Biochemist: What is the target, and where does the binder sit?

Structural biologist: It is a carbohydrate-binding protein from Pseudomonas, possibly just one domain. The site centres on a strand rich in aromatic and aliphatic residues, with neighbouring loops. All structures and outcomes here are computed predictions, with no laboratory measurement behind them.

Biochemist: The target sequence is MSRNCYLLPLGFVLSAMLPAVADAGATWTYLYLEANFRCDNGVTAQGYSVYAVGNVPELGNWDTEKAVLLGSAAYPSWSGKIKFTKAKPGDVIEWKCIIRNEKPPYDVKTWQSGPDNQVTMTFSASLQTTGQF

The starting binder, an 86-residue minibinder, is QSPTLRAEVNLGERASRATPDEALRLVERVLREVAARAEEPGQPIHVVIDFGEGLFLRYRSPDGVLTPEERAMVRDWLAEWKAANQ

Backbone model:
Amino acid sequence: MSRNCYLLPLGFVLSAMLPAVADAGATWTYLYLEANFRCDNGVTAQGYSVYAVGNVPELGNWDTEKAVLLGSAAYPSWSGKIKFTKAKPGDVIEWKCIIRNEKPPYDVKTWQSGPDNQVTMTFSASLQTTGQF
Amino acid sequence: QSPTLRAEVNLGERASRATPDEALRLVERVLREVAARAEEPGQPIHVVIDFGEGLFLRYRSPDGVLTPEERAMVRDWLAEWKAANQ
Repeated sequence: MSRNCYLLPLGFVLSAMLPAVADAGATWTYLYLEANFRCDNGVTAQGYSVYAVGNVPELGNWDTEKAVLLGSAAYPSWSGKIKFTKAKPGDVIEWKCIIRNEKPPYDVKTWQSGPDNQVTMTFSASLQTTGQF
Repeated sequence: QSPTLRAEVNLGERASRATPDEALRLVERVLREVAARAEEPGQPIHVVIDFGEGLFLRYRSPDGVLTPEERAMVRDWLAEWKAANQ
């Protein structure tokens, strides 16, 4: 869904959505860091996609059913921005690329081999971490 | 139910020149300004603030006000962010 944005005097970008569907109504405030995840050589059969799974809640705590789906726009490279609300600067995140069925999510075809990928979270607009099959 | 009013704001340049307390006040001003644009009482707002260097705040509430706990959390993150970028 596209957002409509306005520039404000303080450099703000404002958008308004006129809904047929309301949000769940929750109130929340959180900060997060973002990191770019990429998995290379993700050659998949129909129904399978590449996911990132790792040792933090945002990456499913190694539960492959809770892994984060990556995008295939640059197939066979898969990538996505992942938001980390609990990881802090200095935390080392361990993760791997997996090829997994979308349905059912327990059908894991392939794990990236070798040692876990690692990324140290930091304040960076361009933080990148890469794995490969 | 009223539509969510969404705003995306970049404060990195201004926050980088500010102390953590000043940056927190900028955040609070942004939230109030977005909330003031509500067309109906209770219209929820959803604000994303990009501080640069990979730090973001996401906020959803109808009133544009941080609780004391939320203020402390935001202040602490901003202090850590400022220290890392010095």

How do they meet?

Structural biologist: The binder's third strand pairs with target Trp28 to Glu34, while its third helix covers target Leu31, Leu33 and Phe123. This design is the baseline until a variant beats it.

Biochemist: Should p.Leu57Ile in the binder be avoided?

Structural biologist: Yes, predicted binding drops sharply. Leu57, on the pairing strand, rests against target Leu31, and with isoleucine no reliable complex emerges. Both are hydrophobic, so branching nearer the backbone may spoil the fit.

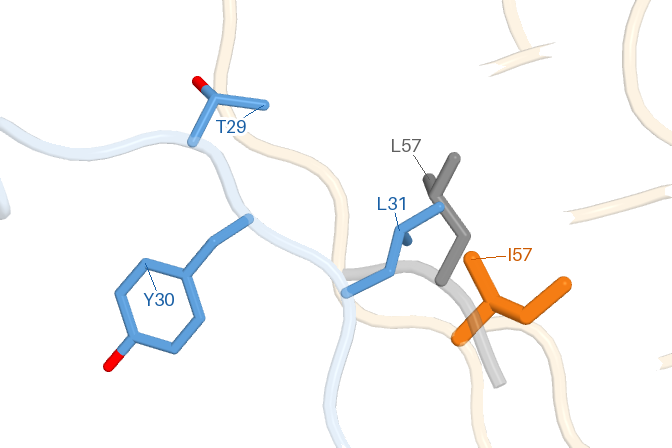
The p.Leu57Ile change near target Thr29, Tyr30 and Leu31, with the old side chain gray, the new one orange and target residues blue. The close-ups each come from a single predicted structure, whose polar contacts are dashed; only those that persist from model to model count as bonds in the text.

Biochemist: Is the binder improved by p.Arg37Asp?

Structural biologist: It appears not; predicted binding hardly moves. Arg37, in the second helix, only grazes target Leu8 and Leu14. Aspartate makes no lasting contact, and although the binder shifts, the charge reversal seems unimportant.

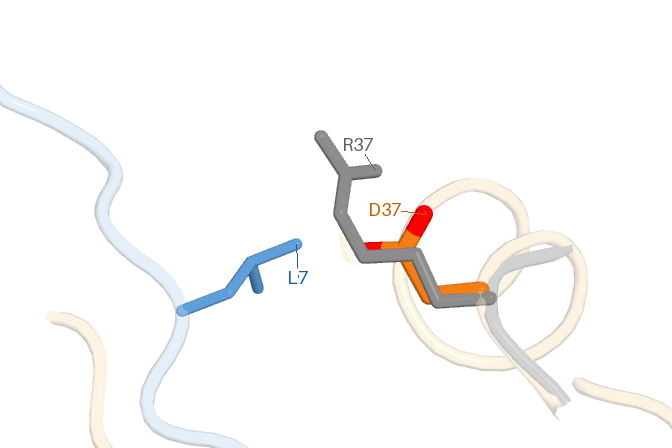
The p.Arg37Asp change near target Leu7, with the old binder laid onto the new pose.

Biochemist: Could p.Arg29Leu + p.Val74Phe boost predicted affinity?

Structural biologist: No, it is predicted to weaken binding greatly. Arg29 in the second helix skims target Leu10, and Val74 in the third skims target Leu31. The variant has no dependable placement. Phenylalanine might crowd the interface, but neither change is isolated.

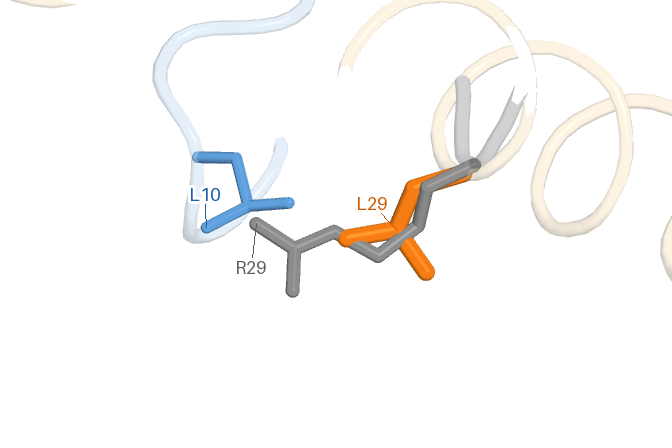
The p.Arg29Leu change near target Leu10, with the variant laid onto the earlier pose.

Biochemist: Should p.Val9Arg + p.Trp77Phe be avoided?

Structural biologist: Yes, modelled binding falls steeply. Val9, on the first strand, contacts target Phe12, while Trp77, on the third helix, spans target Leu31, Leu33, Lys88, Pro89 and Phe123. No convincing complex remains. Either the charge beside Phe12 or the smaller ring could be responsible.

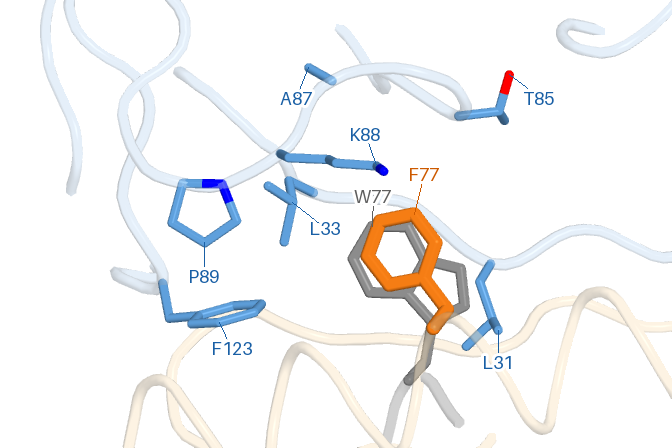
The p.Trp77Phe change among target Leu31, Leu33, Lys88, Pro89 and Phe123.

Biochemist: Is the binder improved by p.Leu55Ile + p.Arg60Lys?

Structural biologist: It appears not; predicted binding is far worse. On the pairing strand, Leu55 nestles against target Leu31, Leu33 and Phe123, while Arg60 lies on target Trp28 and forms a salt bridge with Asp23. The variant's placement is uncertain. Hydrophobicity and charge are preserved, so shape may matter at either position.

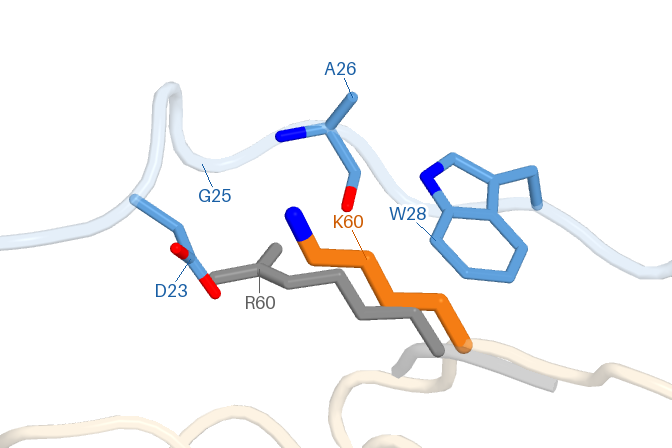
The p.Arg60Lys change near target Asp23, Ala26 and Trp28, with the variant laid onto the earlier pose.

Biochemist: Could p.Phe56Arg strengthen modelled binding?

Structural biologist: No, binding is expected to be much weaker. Phe56 pairs through its backbone with target Tyr32 and lies against Tyr32 and Glu34. Arginine gives no reliable complex, despite the nearby acid, suggesting that the aromatic ring matters.

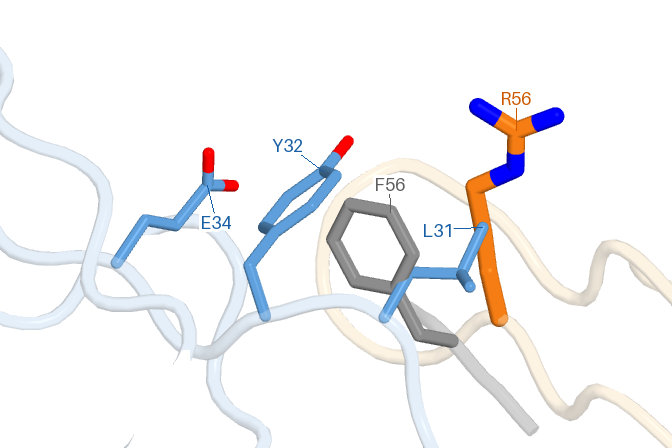
The p.Phe56Arg change beside target Leu31, Tyr32 and Glu34.

Biochemist: Should p.Ala7Ser + p.Leu55Lys be avoided?

Structural biologist: Yes, predicted binding drops a long way. Ala7, on the first strand, touches target Leu14, and Leu55 occupies the hydrophobic patch around target Phe123. The variant finds no clear position. Burying lysine could be costly, though serine may contribute.

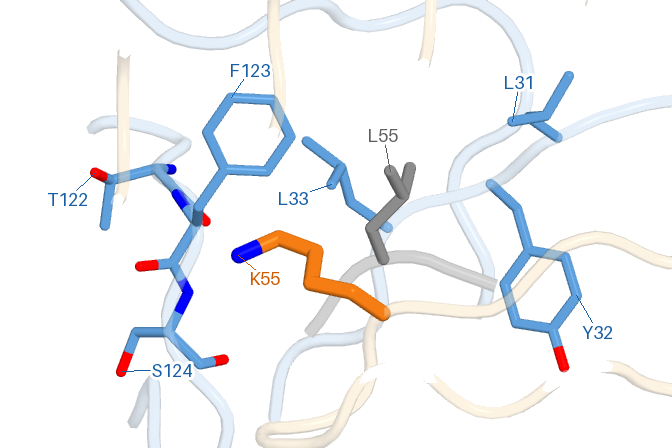
The p.Leu55Lys change near target Leu31, Leu33 and Phe123, with the variant laid onto the earlier pose.

Biochemist: Is the binder improved by p.Glu53Gln?

Structural biologist: It appears so; predicted binding improves, making this the baseline. In the loop before the pairing strand, both residues touch target Phe123 and hydrogen-bond backbone to backbone with Ser124. Binder Arg60 loses its salt bridge to target Asp23. These contacts don't explain the gain, though a neutral amide may suit the nonpolar surroundings better.

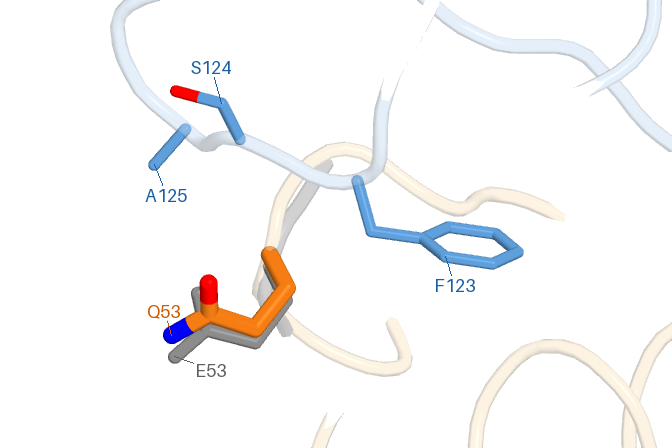
The p.Glu53Gln change beside target Phe123, Ser124 and Ala125, with the old binder laid onto the new pose.

Biochemist: Could p.Tyr59Lys + p.Glu80Leu boost predicted affinity?

Structural biologist: Yes, computed affinity rises, and both changes join the baseline. On the pairing strand, Lys59 keeps tyrosine's contact with target Thr29 and adds a hydrogen bond to it. In the third helix, Glu80 touches target Pro89 and Phe123, whereas leucine keeps only Phe123 but is a more natural partner for its ring. Binder Ser61 also leaves target Thr27. Either change could account for the gain.

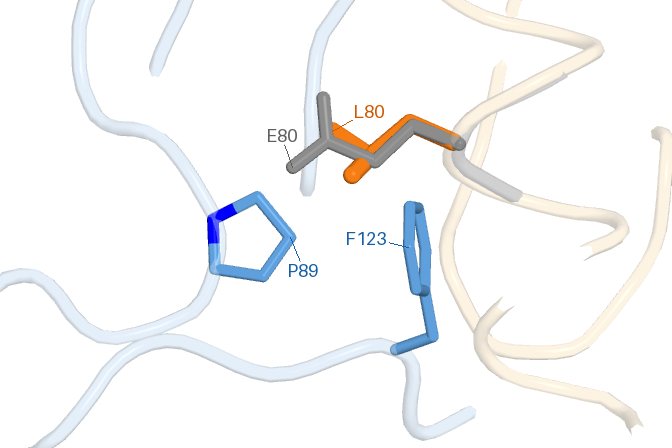
The p.Glu80Leu change near target Pro89 and Phe123, with the old binder laid onto the new pose.

Biochemist: Should p.Arg58Glu be avoided?

Structural biologist: No, it greatly boosts predicted binding and enters the baseline. Arg58, midway along the pairing strand, lies across target Trp28, Tyr30 and Tyr32, close to the similarly charged Lys83. Glutamate forms a salt bridge with that lysine. It gives up packing against Tyr30 but keeps the backbone bond there and a hydrogen bond to Tyr32. The binder shifts, and its Leu55 leaves target Leu31. Turning repulsion into attraction probably outweighs those losses.

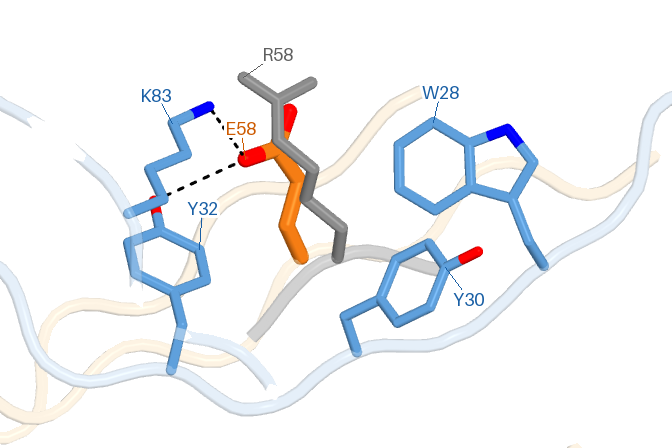
The p.Arg58Glu change among target Trp28, Tyr30, Tyr32 and Lys83.

Biochemist: Is the binder improved by p.Pro3Leu + p.Glu33Val?

Structural biologist: It appears not; predicted binding is much the same. Pro3, near the amino terminus, brushes target Met17, while leucine settles against Leu18 and Pro19. In the second helix, Val33 grazes target Leu10 where glutamate has no stable partner, and Val30 gains contact with target Phe12. This peripheral packing seems to add little.

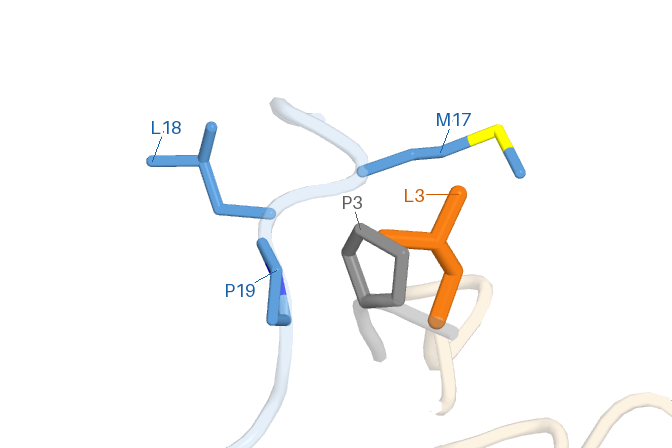
The p.Pro3Leu change near target Met17, Leu18 and Pro19.

Biochemist: Could p.Arg37Thr strengthen modelled binding?

Structural biologist: No, binding is expected to stay level. Neither residue holds a contact with the target, consistent with the earlier indifference to aspartate here.

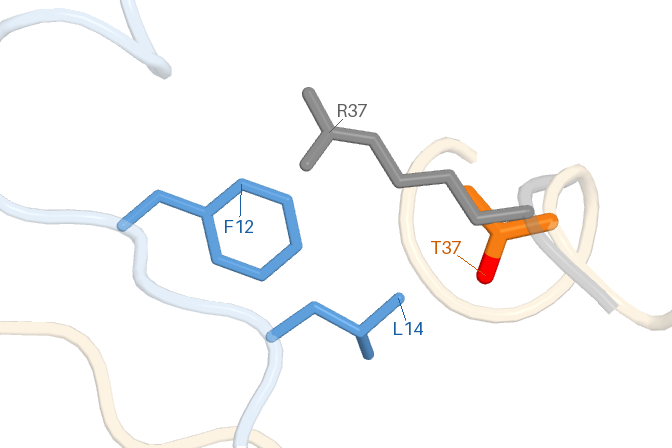
The p.Arg37Thr change with target Phe12 and Leu14.

Biochemist: Should p.Val30Arg be avoided?

Structural biologist: Not necessarily; it is predicted to be neutral. Val30 touches target Phe12 in the starting design but has no persistent contact in the current baseline. Arginine makes none either, although the binder shifts.

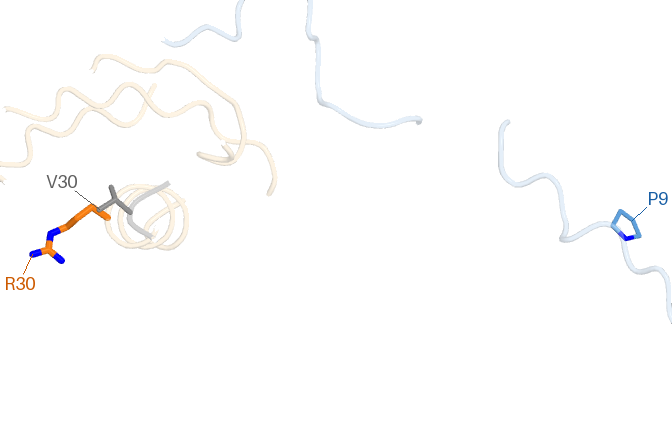
The p.Val30Arg change near target Pro9.

Biochemist: Is the binder improved by p.Phe56Gln?

Structural biologist: It appears not; predicted binding worsens. Glutamine keeps the backbone pairing and contact with target Tyr32, even adding a hydrogen bond, but loses Glu34. Binder Leu55 regains target Leu31. As with arginine, a flexible polar side chain seems a poor substitute for the flat ring.

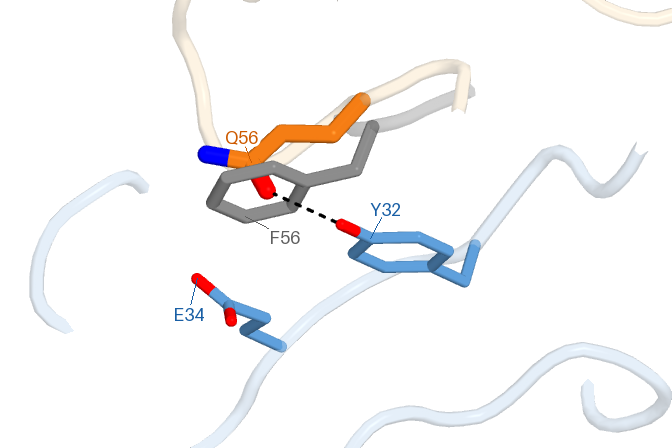
The p.Phe56Gln change beside target Tyr32 and Glu34.

Biochemist: Could p.Leu55Met + p.Leu66Phe boost predicted affinity?

Structural biologist: No, it is predicted to reduce binding. Methionine retains leucine's contact with target Phe123. Loop residue Leu66 just reaches target Thr29, whereas phenylalanine presses against it. Binder Lys59 loses its packing there, while Leu80 gains target Pro89. The ring may displace lysine, but methionine could also be responsible.

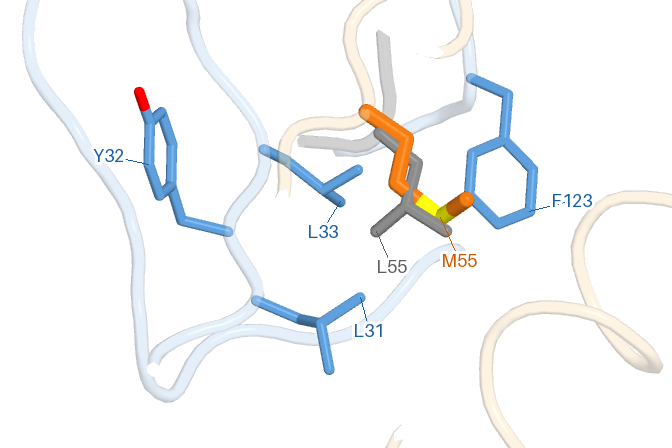
The p.Leu55Met change near target Leu31, Leu33 and Phe123.

Biochemist: Should p.Leu55Pro + p.Phe56Pro be avoided?

Structural biologist: Yes, predicted binding drops drastically. The baseline residues engage target Phe123, Tyr32 and Glu34, and the variant yields no credible complex. Proline restricts the backbone and lacks an amide hydrogen, so consecutive prolines probably disrupt strand pairing.

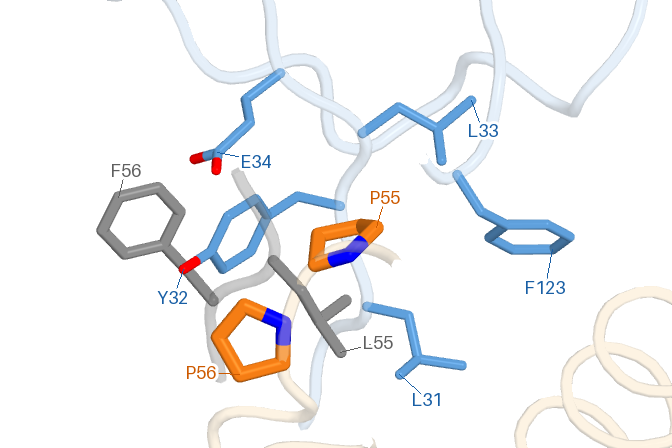
The p.Leu55Pro + p.Phe56Pro changes beside target Leu31 to Glu34 and Phe123.

Biochemist: Is the binder improved by p.Pro62Glu?

Structural biologist: It appears not; the prediction is essentially unchanged. Pro62, in the loop after the pairing strand, only brushes target Thr27. Glutamate loses that touch at no evident cost.

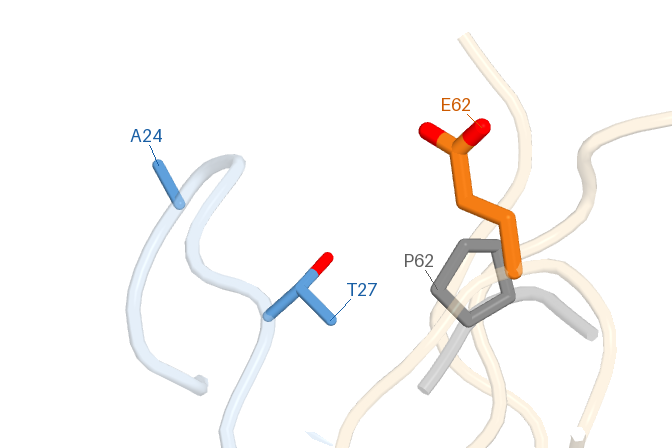
The p.Pro62Glu change near target Ala24 and Thr27.

Biochemist: Could p.Pro3Glu strengthen modelled binding?

Structural biologist: No, computed binding stays level. Glutamate trades a faint contact with target Met17 for packing against Leu18. This position seems to tolerate quite different chemistries.

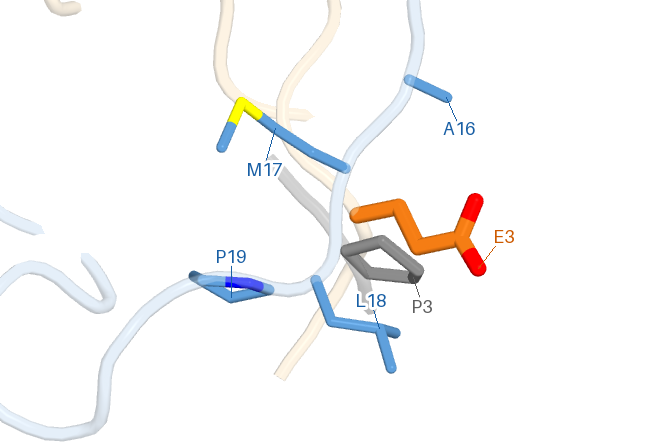
The p.Pro3Glu change near target Met17, Leu18 and Pro19.

Biochemist: Should p.Pro62Ser be avoided?

Structural biologist: Not necessarily; its predicted effect is neutral. Serine grazes target Thr27 just as proline does, so proline's rigidity seems dispensable here.

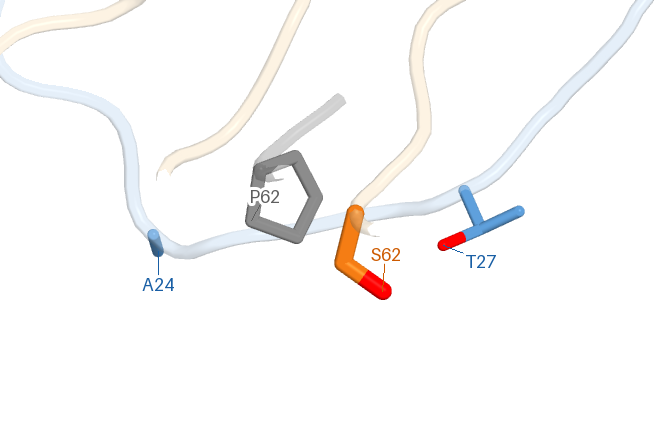
The p.Pro62Ser change near target Ala24 and Thr27.

Biochemist: Which design comes out best?

Structural biologist: The one carrying p.Glu53Gln + p.Arg58Glu + p.Tyr59Lys + p.Glu80Leu. Its interface is confidently modelled, and its predicted binding is far better than the starting design's.

Its sequence is QSPTLRAEVNLGERASRATPDEALRLVERVLREVAARAEEPGQPIHVVIDFGQGLFLEKRSPDGVLTPEERAMVRDWLALWKAANQ

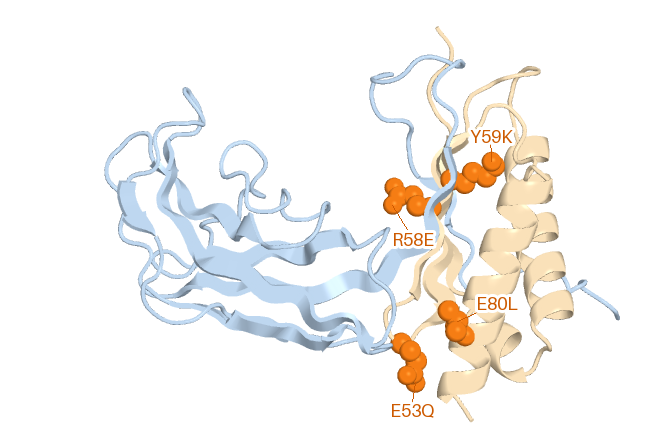
The final complex, with the target pale blue, the binder pale orange and side chains differing from the start as orange spheres.

Biochemist: What does this target want from a binder?

Structural biologist: The predictions favor an unbroken strand paired with target Trp28 to Glu34. That strand does best with an acid at binder position 58 facing target Lys83, phenylalanine at 56 against target Tyr32, and leucine at 57 against target Leu31. Neutral glutamine at 53 is preferred over glutamate beside target Phe123.

Binder Leu55, Trp77 and Leu80 supply hydrophobic cover around Phe123, and Lys59 hydrogen-bonds to target Thr29, though these positions are only changed in combination. Binder positions 3, 30, 37 and 62 appear to matter little. The predictions argue against positive charge facing Lys83, polar replacements for Phe56, isoleucine at 57, and prolines within the pairing strand.